Scientist: The target is the bacterial nitrogen regulatory protein P-II.

Target sequence: MKYIIAVIKPHRLDPVRDALADIGVTGMTVSEVQGYGRQRGQKEIYRGAEYEVHFLPKVKLEIATDDDLAEQAIEALQATAQTGQIGDGKVFVLDLAQVIRIRTGETDSEAL

Starting minibinder: SAREEIRALAYEVFVEELGMSEEEFDEIFADFIKRIKQGDELSLMALSSGFADLKLKQRFIEVSREYAQ

Predicted complex (target, then binder):
């Protein structure tokens, strides 16, 4: 089992959701986050004040999936989240030791 | 109109501030409008998260919800 975390541009969520649904990944959590990175190295000046933005709005997507589907999910995420521009984000893939459905006590693949 | 206000708010952020092309914006905006008319609150949350200014973000959400009703 894999736990997949994708931090992406906000406007890419909808294409990403559609692509994941098409391969059978429908369970996910989504949150608004702030991304910090070196890609925004250019200073901006507004109304005579130097203005440097260290954090950019992003969307974080978290998915638990079986190993069989994980590679397809990662490929779909990368293909639909990328724009080719700075700030496209990252996908993190972790080994997932256990999943428990709270309502039923079902574990792992049956809890997915 | 509500649709025109939604577009103007999003255009200022995604095209003028963030440098998105006119073509990409038109595609994203058309899809967004369709989704919120279908009650897609996740699409609204996602696009609104691109707004750094809290006041403009709140206005964008408000007008979008009014339009979707």
């Amino acid at each position: 089992m894999k736990y997949i975390i994708a931090v992406i541009k906000p406007h890419r969520l909808d294409p990403v959701r559609d692509a994941l649904a098409d391969i059978g990944v429908t369970g996910m959590t989504v949150s608004e986050v702030q991304g910090y990175g070196r890609q925004r190295g250019q200073k901006e000046i507004y109304r005579g004040a130097e203005y440097e933005v260290h954090f950019l709005p992003k969307v974080k997507l978290e998915i638990a999936t079986d190993d069989d589907l994980a590679e397809q999910a990662i490929e779909a995420l990368q293909a639909t989240a990328q724009t080719g521009q700075i700030g496209d984000g990252k996908v993190f893939v972790l080994d997932l030791a256990q999943v428990i459905r709270i309502r039923t006590g079902e574990t792992d693949s049956e809890a997915l | 109109s509500a649709r025109e206000e939604i577009r103007a708010l999003a255009y200022e952020v995604f095209v003028e501030e963030l440098g998105m092309s006119e073509e990409e914006f038109d595609e994203i905006f058309a899809d967004f409008i369709k989704r919120i008319k279908q009650g897609d609150e996740l699409s609204l949350m996602a696009l609104s998260s691109g707004f750094a200014d809290l006041k403009l973000k709140q206005r964008f959400i408000e007008v979008s919800r009014e339009y979707a009703q």

Colleague: All structures and changes in binding here are computed predictions, with no measurement to confirm them.

Scientist: The first mutant changes binder Glu24 to Ile and Lys57 to Leu. Glu24 grazes target His11, Arg12 and Thr83, while Lys57 forms a salt bridge with target Glu32. Is it predicted to retain less affinity than the start?

Colleague: Yes, far less, and it has no reliable bound position. Removing the charge that pairs with target Glu32 is a plausible cause, though either swap could contribute. The start remains the baseline.

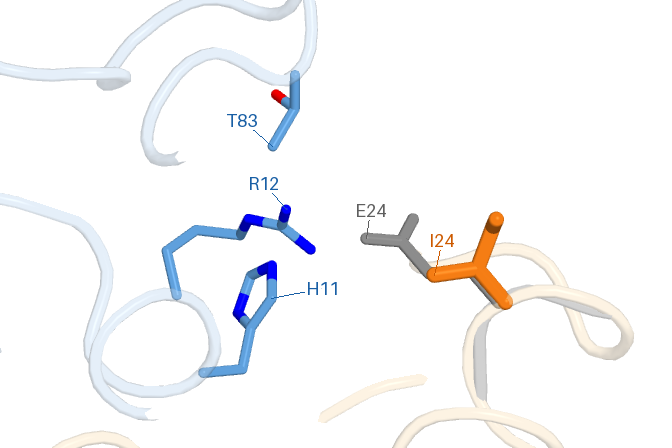
Binder Glu24 to Ile is overlaid on the earlier pose, with the old side chain gray, the new one orange, and target His11, Arg12 and Thr83 blue. The close-ups each come from a single predicted structure, whose polar contacts are dashed; only those that persist from model to model count as bonds in the text.

Scientist: Take binder Leu42 to Asp with Leu47 to Met, both in helix 3. Leu42 rests against target Leu13, Arg17 and Val30, and Leu47 against target His11. Is predicted binding better or worse?

Colleague: Far worse, with no convincing placement on the target. Aspartate probably brings a costly charge into a largely greasy patch, but the methionine's share is unknown.

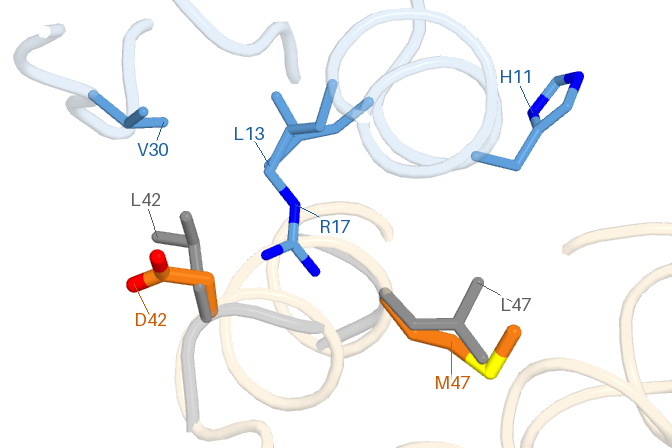
Binder Leu42 to Asp and Leu47 to Met are overlaid on the earlier pose beside target His11, Leu13, Arg17 and Val30.

Scientist: What about binder Ala46 to Trp with Gly50 to Tyr? Ala46 sits on target Leu13, and Gly50 skims target Pro10 and Pro57. Is that worth synthesizing for tighter binding?

Colleague: No, it is expected to bind far worse, and how it would dock is unclear. Two large rings likely leave helix 3 no room to lie against the target.

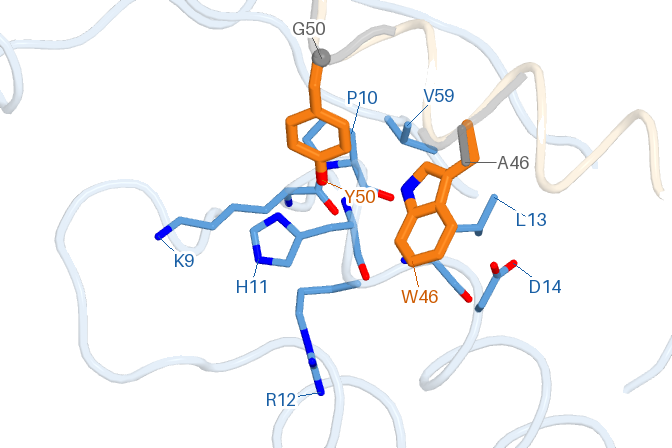
Binder Ala46 to Trp and Gly50 to Tyr are overlaid on the earlier pose near target Pro10, Leu13 and Val59.

Scientist: Now binder Leu47 to Ser and Gly50 to Pro, at the positions facing target His11 and the two target prolines. Is the computed effect on affinity positive, negative or null?

Colleague: Strongly negative, without a trustworthy pose. Proline may distort the helix, and serine offers little of leucine's nonpolar surface. Either could be responsible.

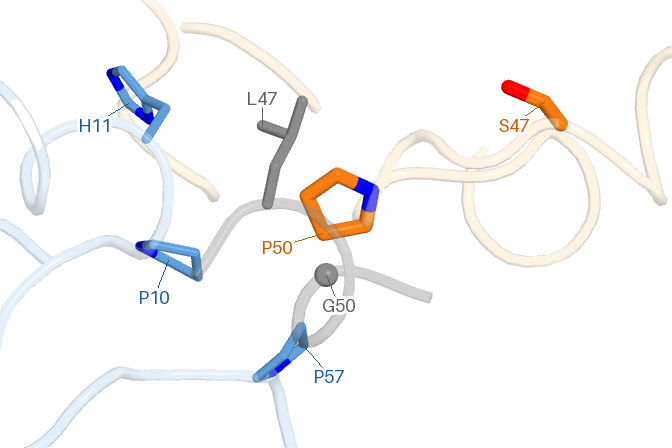
Binder Leu47 to Ser and Gly50 to Pro appear with target Pro10, His11 and Pro57.

Scientist: Consider binder Met45 to Phe with Ser49 to Ala. Both original residues touch target Glu32, and Met45 also meets target Val30. Does this mutant lose predicted affinity?

Colleague: No, it gains, and both swaps enter the baseline. Phe45 covers target Val30, Ser31 and Glu32, while Ala49 meets target Pro10 and Glu32. Binder Leu18 picks up target Pro57, though binder Leu42 leaves target Val30. The broad ring may suit the target's strand, and alanine favors a helix, but neither can take sole credit.

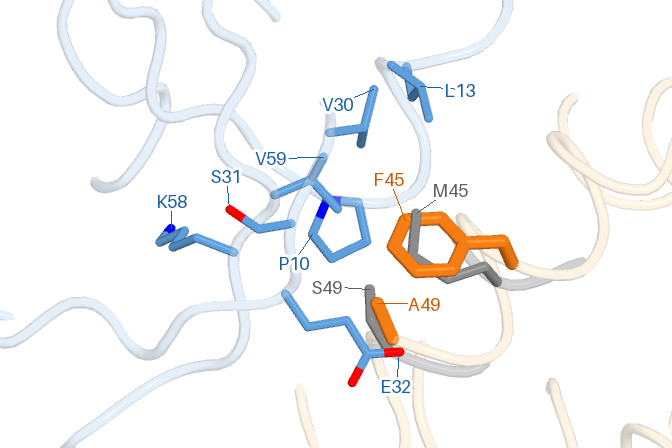
Binder Met45 to Phe and Ser49 to Ala appear with target Pro10, Val30, Ser31 and Glu32.

Scientist: Does binder Phe45 to His, over that stretch from target Val30 to Glu32, leave modelled binding better or worse?

Colleague: Worse. Histidine only brushes target Glu32. Binder Glu24 trades a hydrogen bond to target His11 for a salt bridge to target Arg12, binder Leu42 regains target Val30, and binder Leu18 loses target Pro57. The smaller, more polar ring seems to cover the strand poorly.

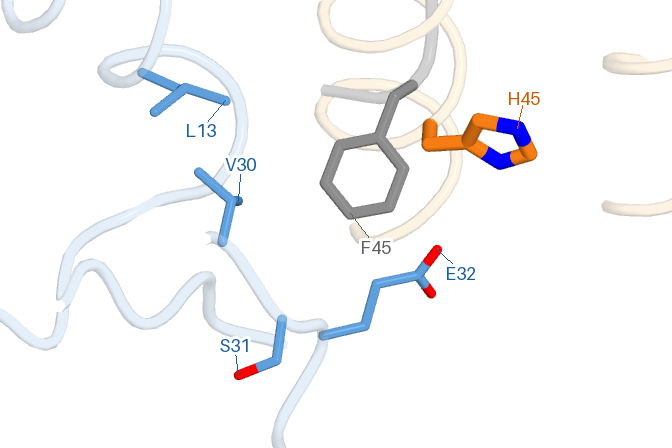
Binder Phe45 to His is shown with target Leu13, Val30, Ser31 and Glu32.

Scientist: Binder Leu42 now leans on target Arg17, and binder Ala49 on target Pro10 and Glu32. Is Leu42 to Tyr with Ala49 to Phe worth making?

Colleague: No, predicted binding is far weaker. Tyr42 keeps target Arg17, and Phe49 reaches target Leu13, Glu32 and Val59. However, binder Phe45 loses target Val30 and Ser31, and binder Arg35 loses its salt bridge to target Asp14. The added bulk may pry neighboring contacts apart.

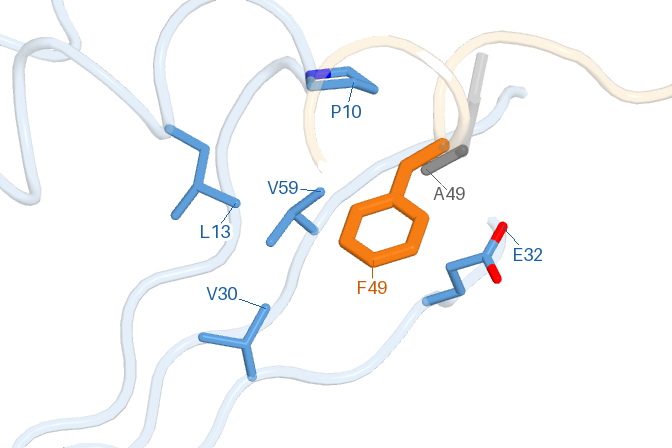
Binder Ala49 to Phe is shown with target Pro10, Leu13, Glu32 and Val59.

Scientist: Binder Lys57, in helix 4, pairs with target Glu32. What effect does Lys57 to Asn alone have on computed affinity?

Colleague: A large negative one. Asn57 makes no lasting target contact, and binder Leu18 loses target Pro57 while binder Leu42 regains target Val30. A short, neutral side chain cannot replace the salt bridge, which suggests that this pairing matters a great deal.

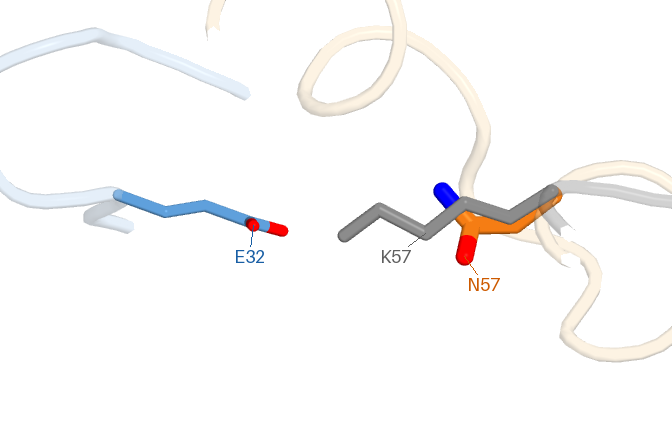
Binder Lys57 to Asn is shown with target Glu32.

Scientist: In the baseline, binder Glu24 in helix 2 hydrogen-bonds to target His11. Does Glu24 to Tyr retain less predicted affinity?

Colleague: Yes, far less. Tyr24 lies against target His11 and hydrogen-bonds to target Arg12, but the binder shifts, taking its Leu18 off target Pro57 and its Ile28 off target His11. Accommodating the ring apparently costs more than the new contacts return.

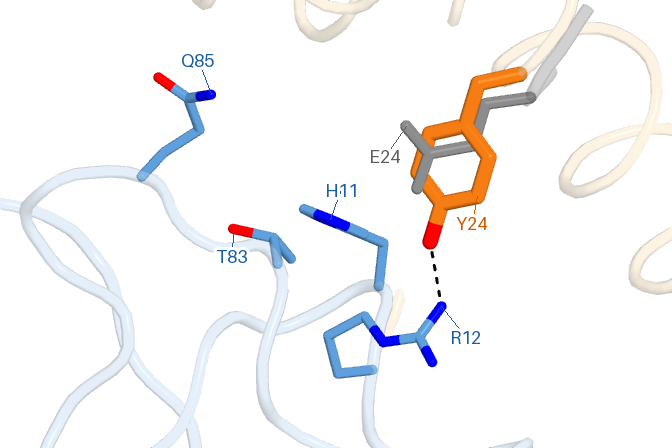
Binder Glu24 to Tyr appears with target His11, Arg12, Thr83 and Gln85.

Scientist: Tell me whether binder Ala46 to Gly, where the methyl group meets target Leu13, makes predicted binding better or worse.

Colleague: Better, so Gly46 joins the baseline. It only skims target Pro10, Leu13 and Val59, and binder Leu18 loses target Pro57, so the contacts don't explain the gain. Perhaps removing the methyl relieves crowding.

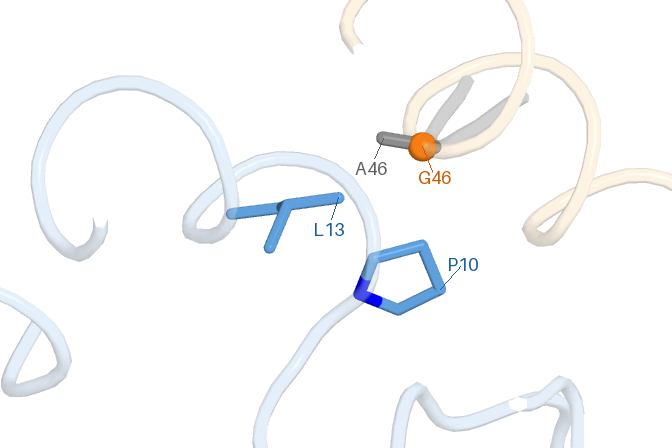
Binder Ala46 to Gly appears with target Pro10 and Leu13.

Scientist: Binder Ile28 sits against target His11. Is Ile28 to Val worth synthesizing for a tighter binder?

Colleague: Probably not, as modelled binding is about unchanged. Valine still reaches target His11, so isoleucine's extra carbon seems dispensable. The baseline keeps Ile28.

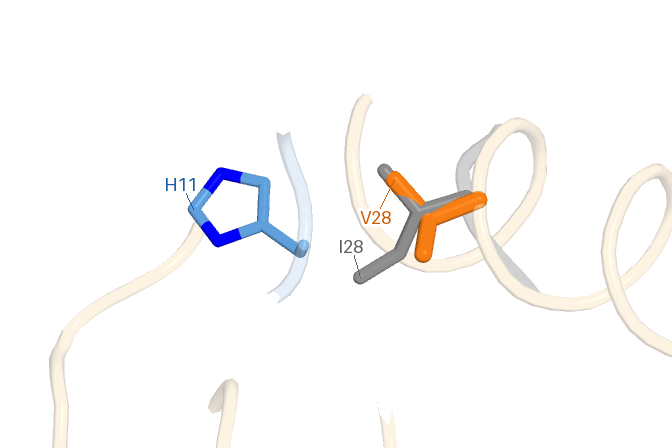
Binder Ile28 to Val is drawn beside target His11.

Scientist: Take binder Gly46 to Ile with Ala49 to Lys. Gly46 lies just within reach of target Pro10, Leu13 and Val59, and Ala49 contacts target Pro10 and Glu32. Is the predicted effect positive, negative or null?

Colleague: Very negative, and no dependable pose emerges. Lysine could in principle pair with target Glu32, but this closely fitting face probably lacks space for one or both larger side chains.

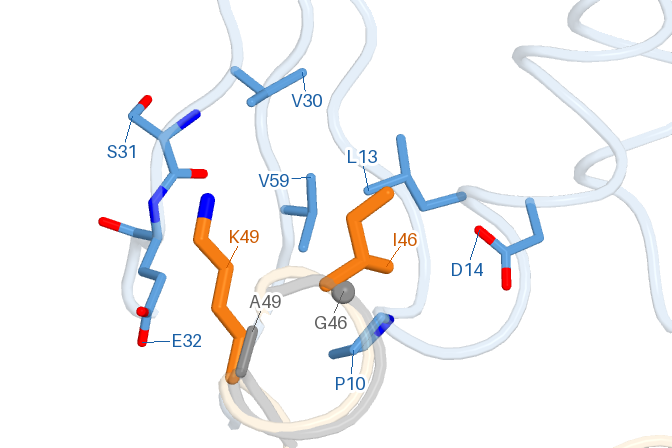
Binder Gly46 to Ile and Ala49 to Lys are overlaid on the earlier pose near target Pro10, Leu13, Glu32 and Val59.

Scientist: Binder Asp40, in a loop, forms a salt bridge with target Arg17 but sits near the like charge of target Asp14. Does Asp40 to Trp lower the expected affinity?

Colleague: Yes. Trp40 finds no stable partner, although binder Phe45 gains target Leu13. Losing the salt bridge likely outweighs any relief from repulsion.

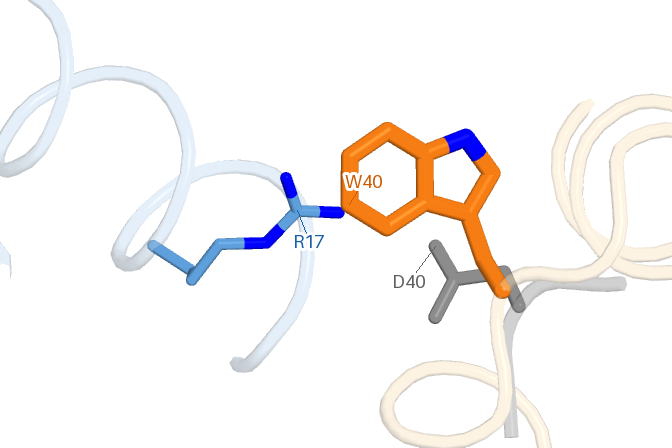
Binder Asp40 to Trp is drawn beside target Arg17.

Scientist: Binder Phe14, in helix 1, touches target His11, and binder Ala49 still meets target Pro10 and Glu32. Does Phe14 to His with Ala49 to Thr bind better or worse in the predictions?

Colleague: Worse. His14 has no consistent target contact, and binder Glu24 loses its hydrogen bond to target His11. Thr49 adds target Val59 and binder Phe45 adds target Leu13, but these may not repay the losses around that histidine. The swaps' effects can't be separated.

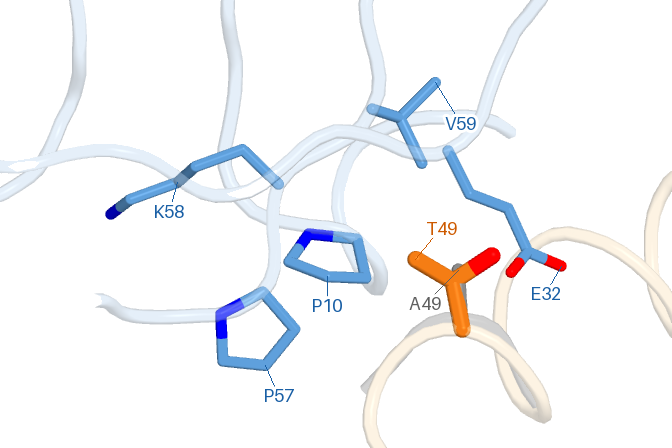
Binder Ala49 to Thr is shown with target Pro10, Glu32 and Val59.

Scientist: Binder Lys55, in helix 4, has no regular contact with the target. Is Lys55 to Ala worth making?

Colleague: Probably not, since predicted binding is about equal. Alanine makes no lasting contact either, so the position seems to lie outside the interface. Lys55 stays.

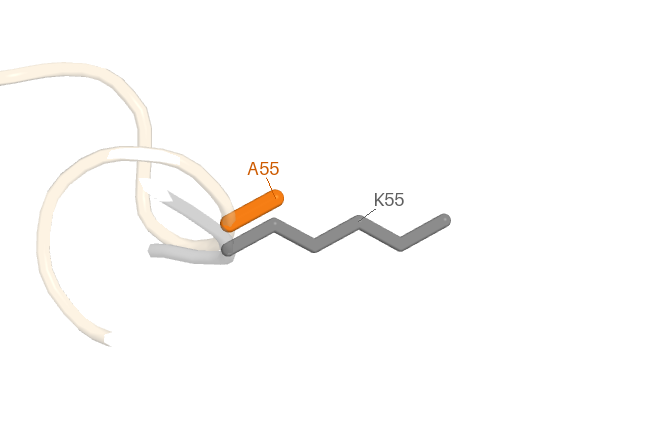
Binder Lys55 to Ala is shown with no target residue close enough to draw.

Scientist: Suppose binder Phe45 to His comes with Lys57 to Arg. Phe45 spans target Val30 to Glu32, and Lys57 pairs with that glutamate. Which way does computed affinity move?

Colleague: Sharply down. Arg57 preserves the salt bridge, but His45 merely grazes target Glu32. Lost strand coverage probably hurts again. Histidine alone cost less, though on an earlier baseline, and the contacts don't explain the difference.

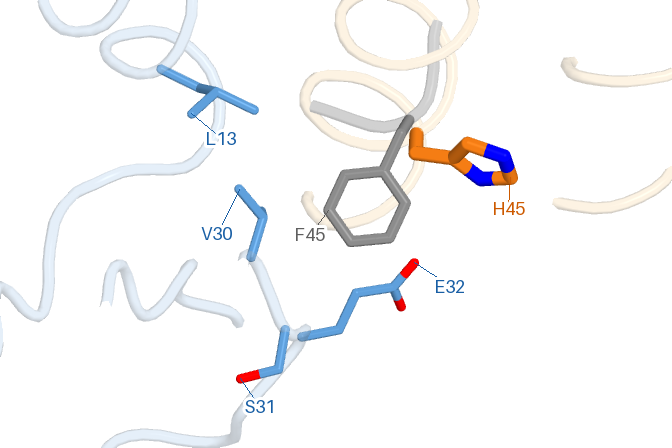
Binder Phe45 to His appears with target Leu13, Val30, Ser31 and Glu32.

Scientist: Binder Phe14 and Ile28 both rest on target His11. Does Phe14 to Tyr with Ile28 to Ser retain less predicted affinity?

Colleague: No, it holds more and becomes the baseline. Tyr14 lies against target Pro10, while Ser28 hardly reaches target His11. Binder Leu18 recovers target Pro57, and binder Glu24 settles against target His11 and Thr83. The pair may let its neighbors fit more closely, though neither swap is isolated.

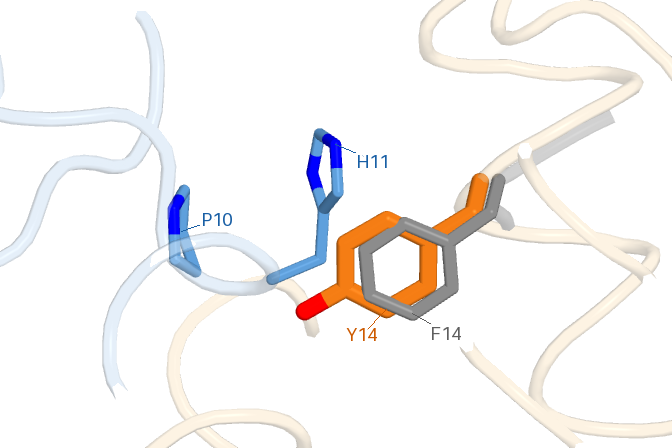
Binder Phe14 to Tyr appears with target Pro10 and His11.

Scientist: Here binder Leu42 contacts target Leu13 and Arg17, and binder Gly50 skims target Pro10 and Pro57. Is modelled binding better or worse with Leu42 to Met and Gly50 to Ser?

Colleague: Worse. Met42 adds target Val30 and Ser50 presses on target Pro57, but binder Tyr14 loses target Pro10 and binder Glu24 loses target Thr83. Even modest growth on this face may disturb the fit elsewhere.

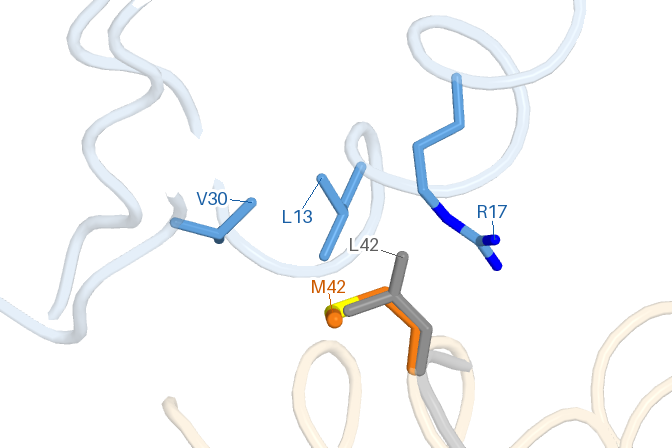
Binder Leu42 to Met is shown with target Leu13, Arg17 and Val30.

Scientist: Which design ranks highest overall?

Colleague: The one carrying Phe14 to Tyr, Ile28 to Ser, Met45 to Phe, Ala46 to Gly and Ser49 to Ala. It is predicted to bind far better than the start, with a confidently modelled interface.

Its sequence: SAREEIRALAYEVYVEELGMSEEEFDESFADFIKRIKQGDELSLFGLSAGFADLKLKQRFIEVSREYAQ

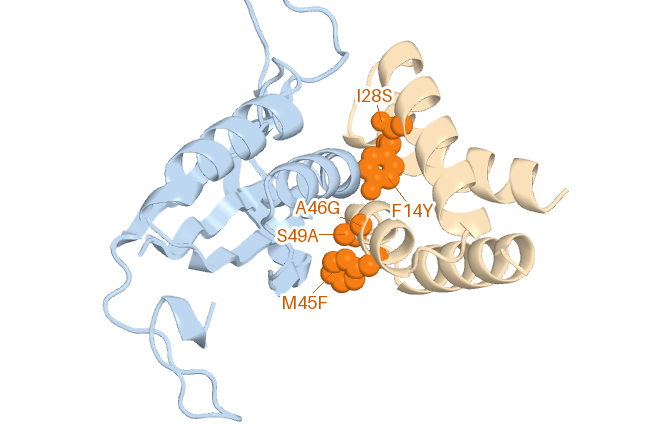
The whole complex shows the target in pale blue and the binder in pale orange, with side chains that differ from the start as orange spheres.

Scientist: So what does this target want from a binder?

Colleague: The predictions favor a closely seated helix 3 with large nonpolar side chains in particular places: binder Phe45 across target Val30 to Glu32, binder Leu42 on target Leu13 and Arg17, and binder Leu47 on target His11. Alongside them, they favor very small residues, namely binder Gly46, Ala49 and Gly50. Of those three, only position 46 is changed on its own.

They also favor opposite charges, especially binder Lys57 with target Glu32, and binder Asp40 with target Arg17. Binder Arg35 pairs with target Asp14 and Asp18, though no swap tests it. Around target Pro10 and His11, the preferred binder combination is aromatic Tyr14, small Ser28 and hydrogen-bonding Glu24.

The predictions argue against bulk at binder positions 46, 49 and 50, histidine at 45, tyrosine at 24, and removing the charge at 40 or 57. Aspartate at 42 and proline at 50 look risky too, though each comes only in a paired swap. Judge any new contact by what it displaces, because several mutants gain one locally and still lose predicted affinity.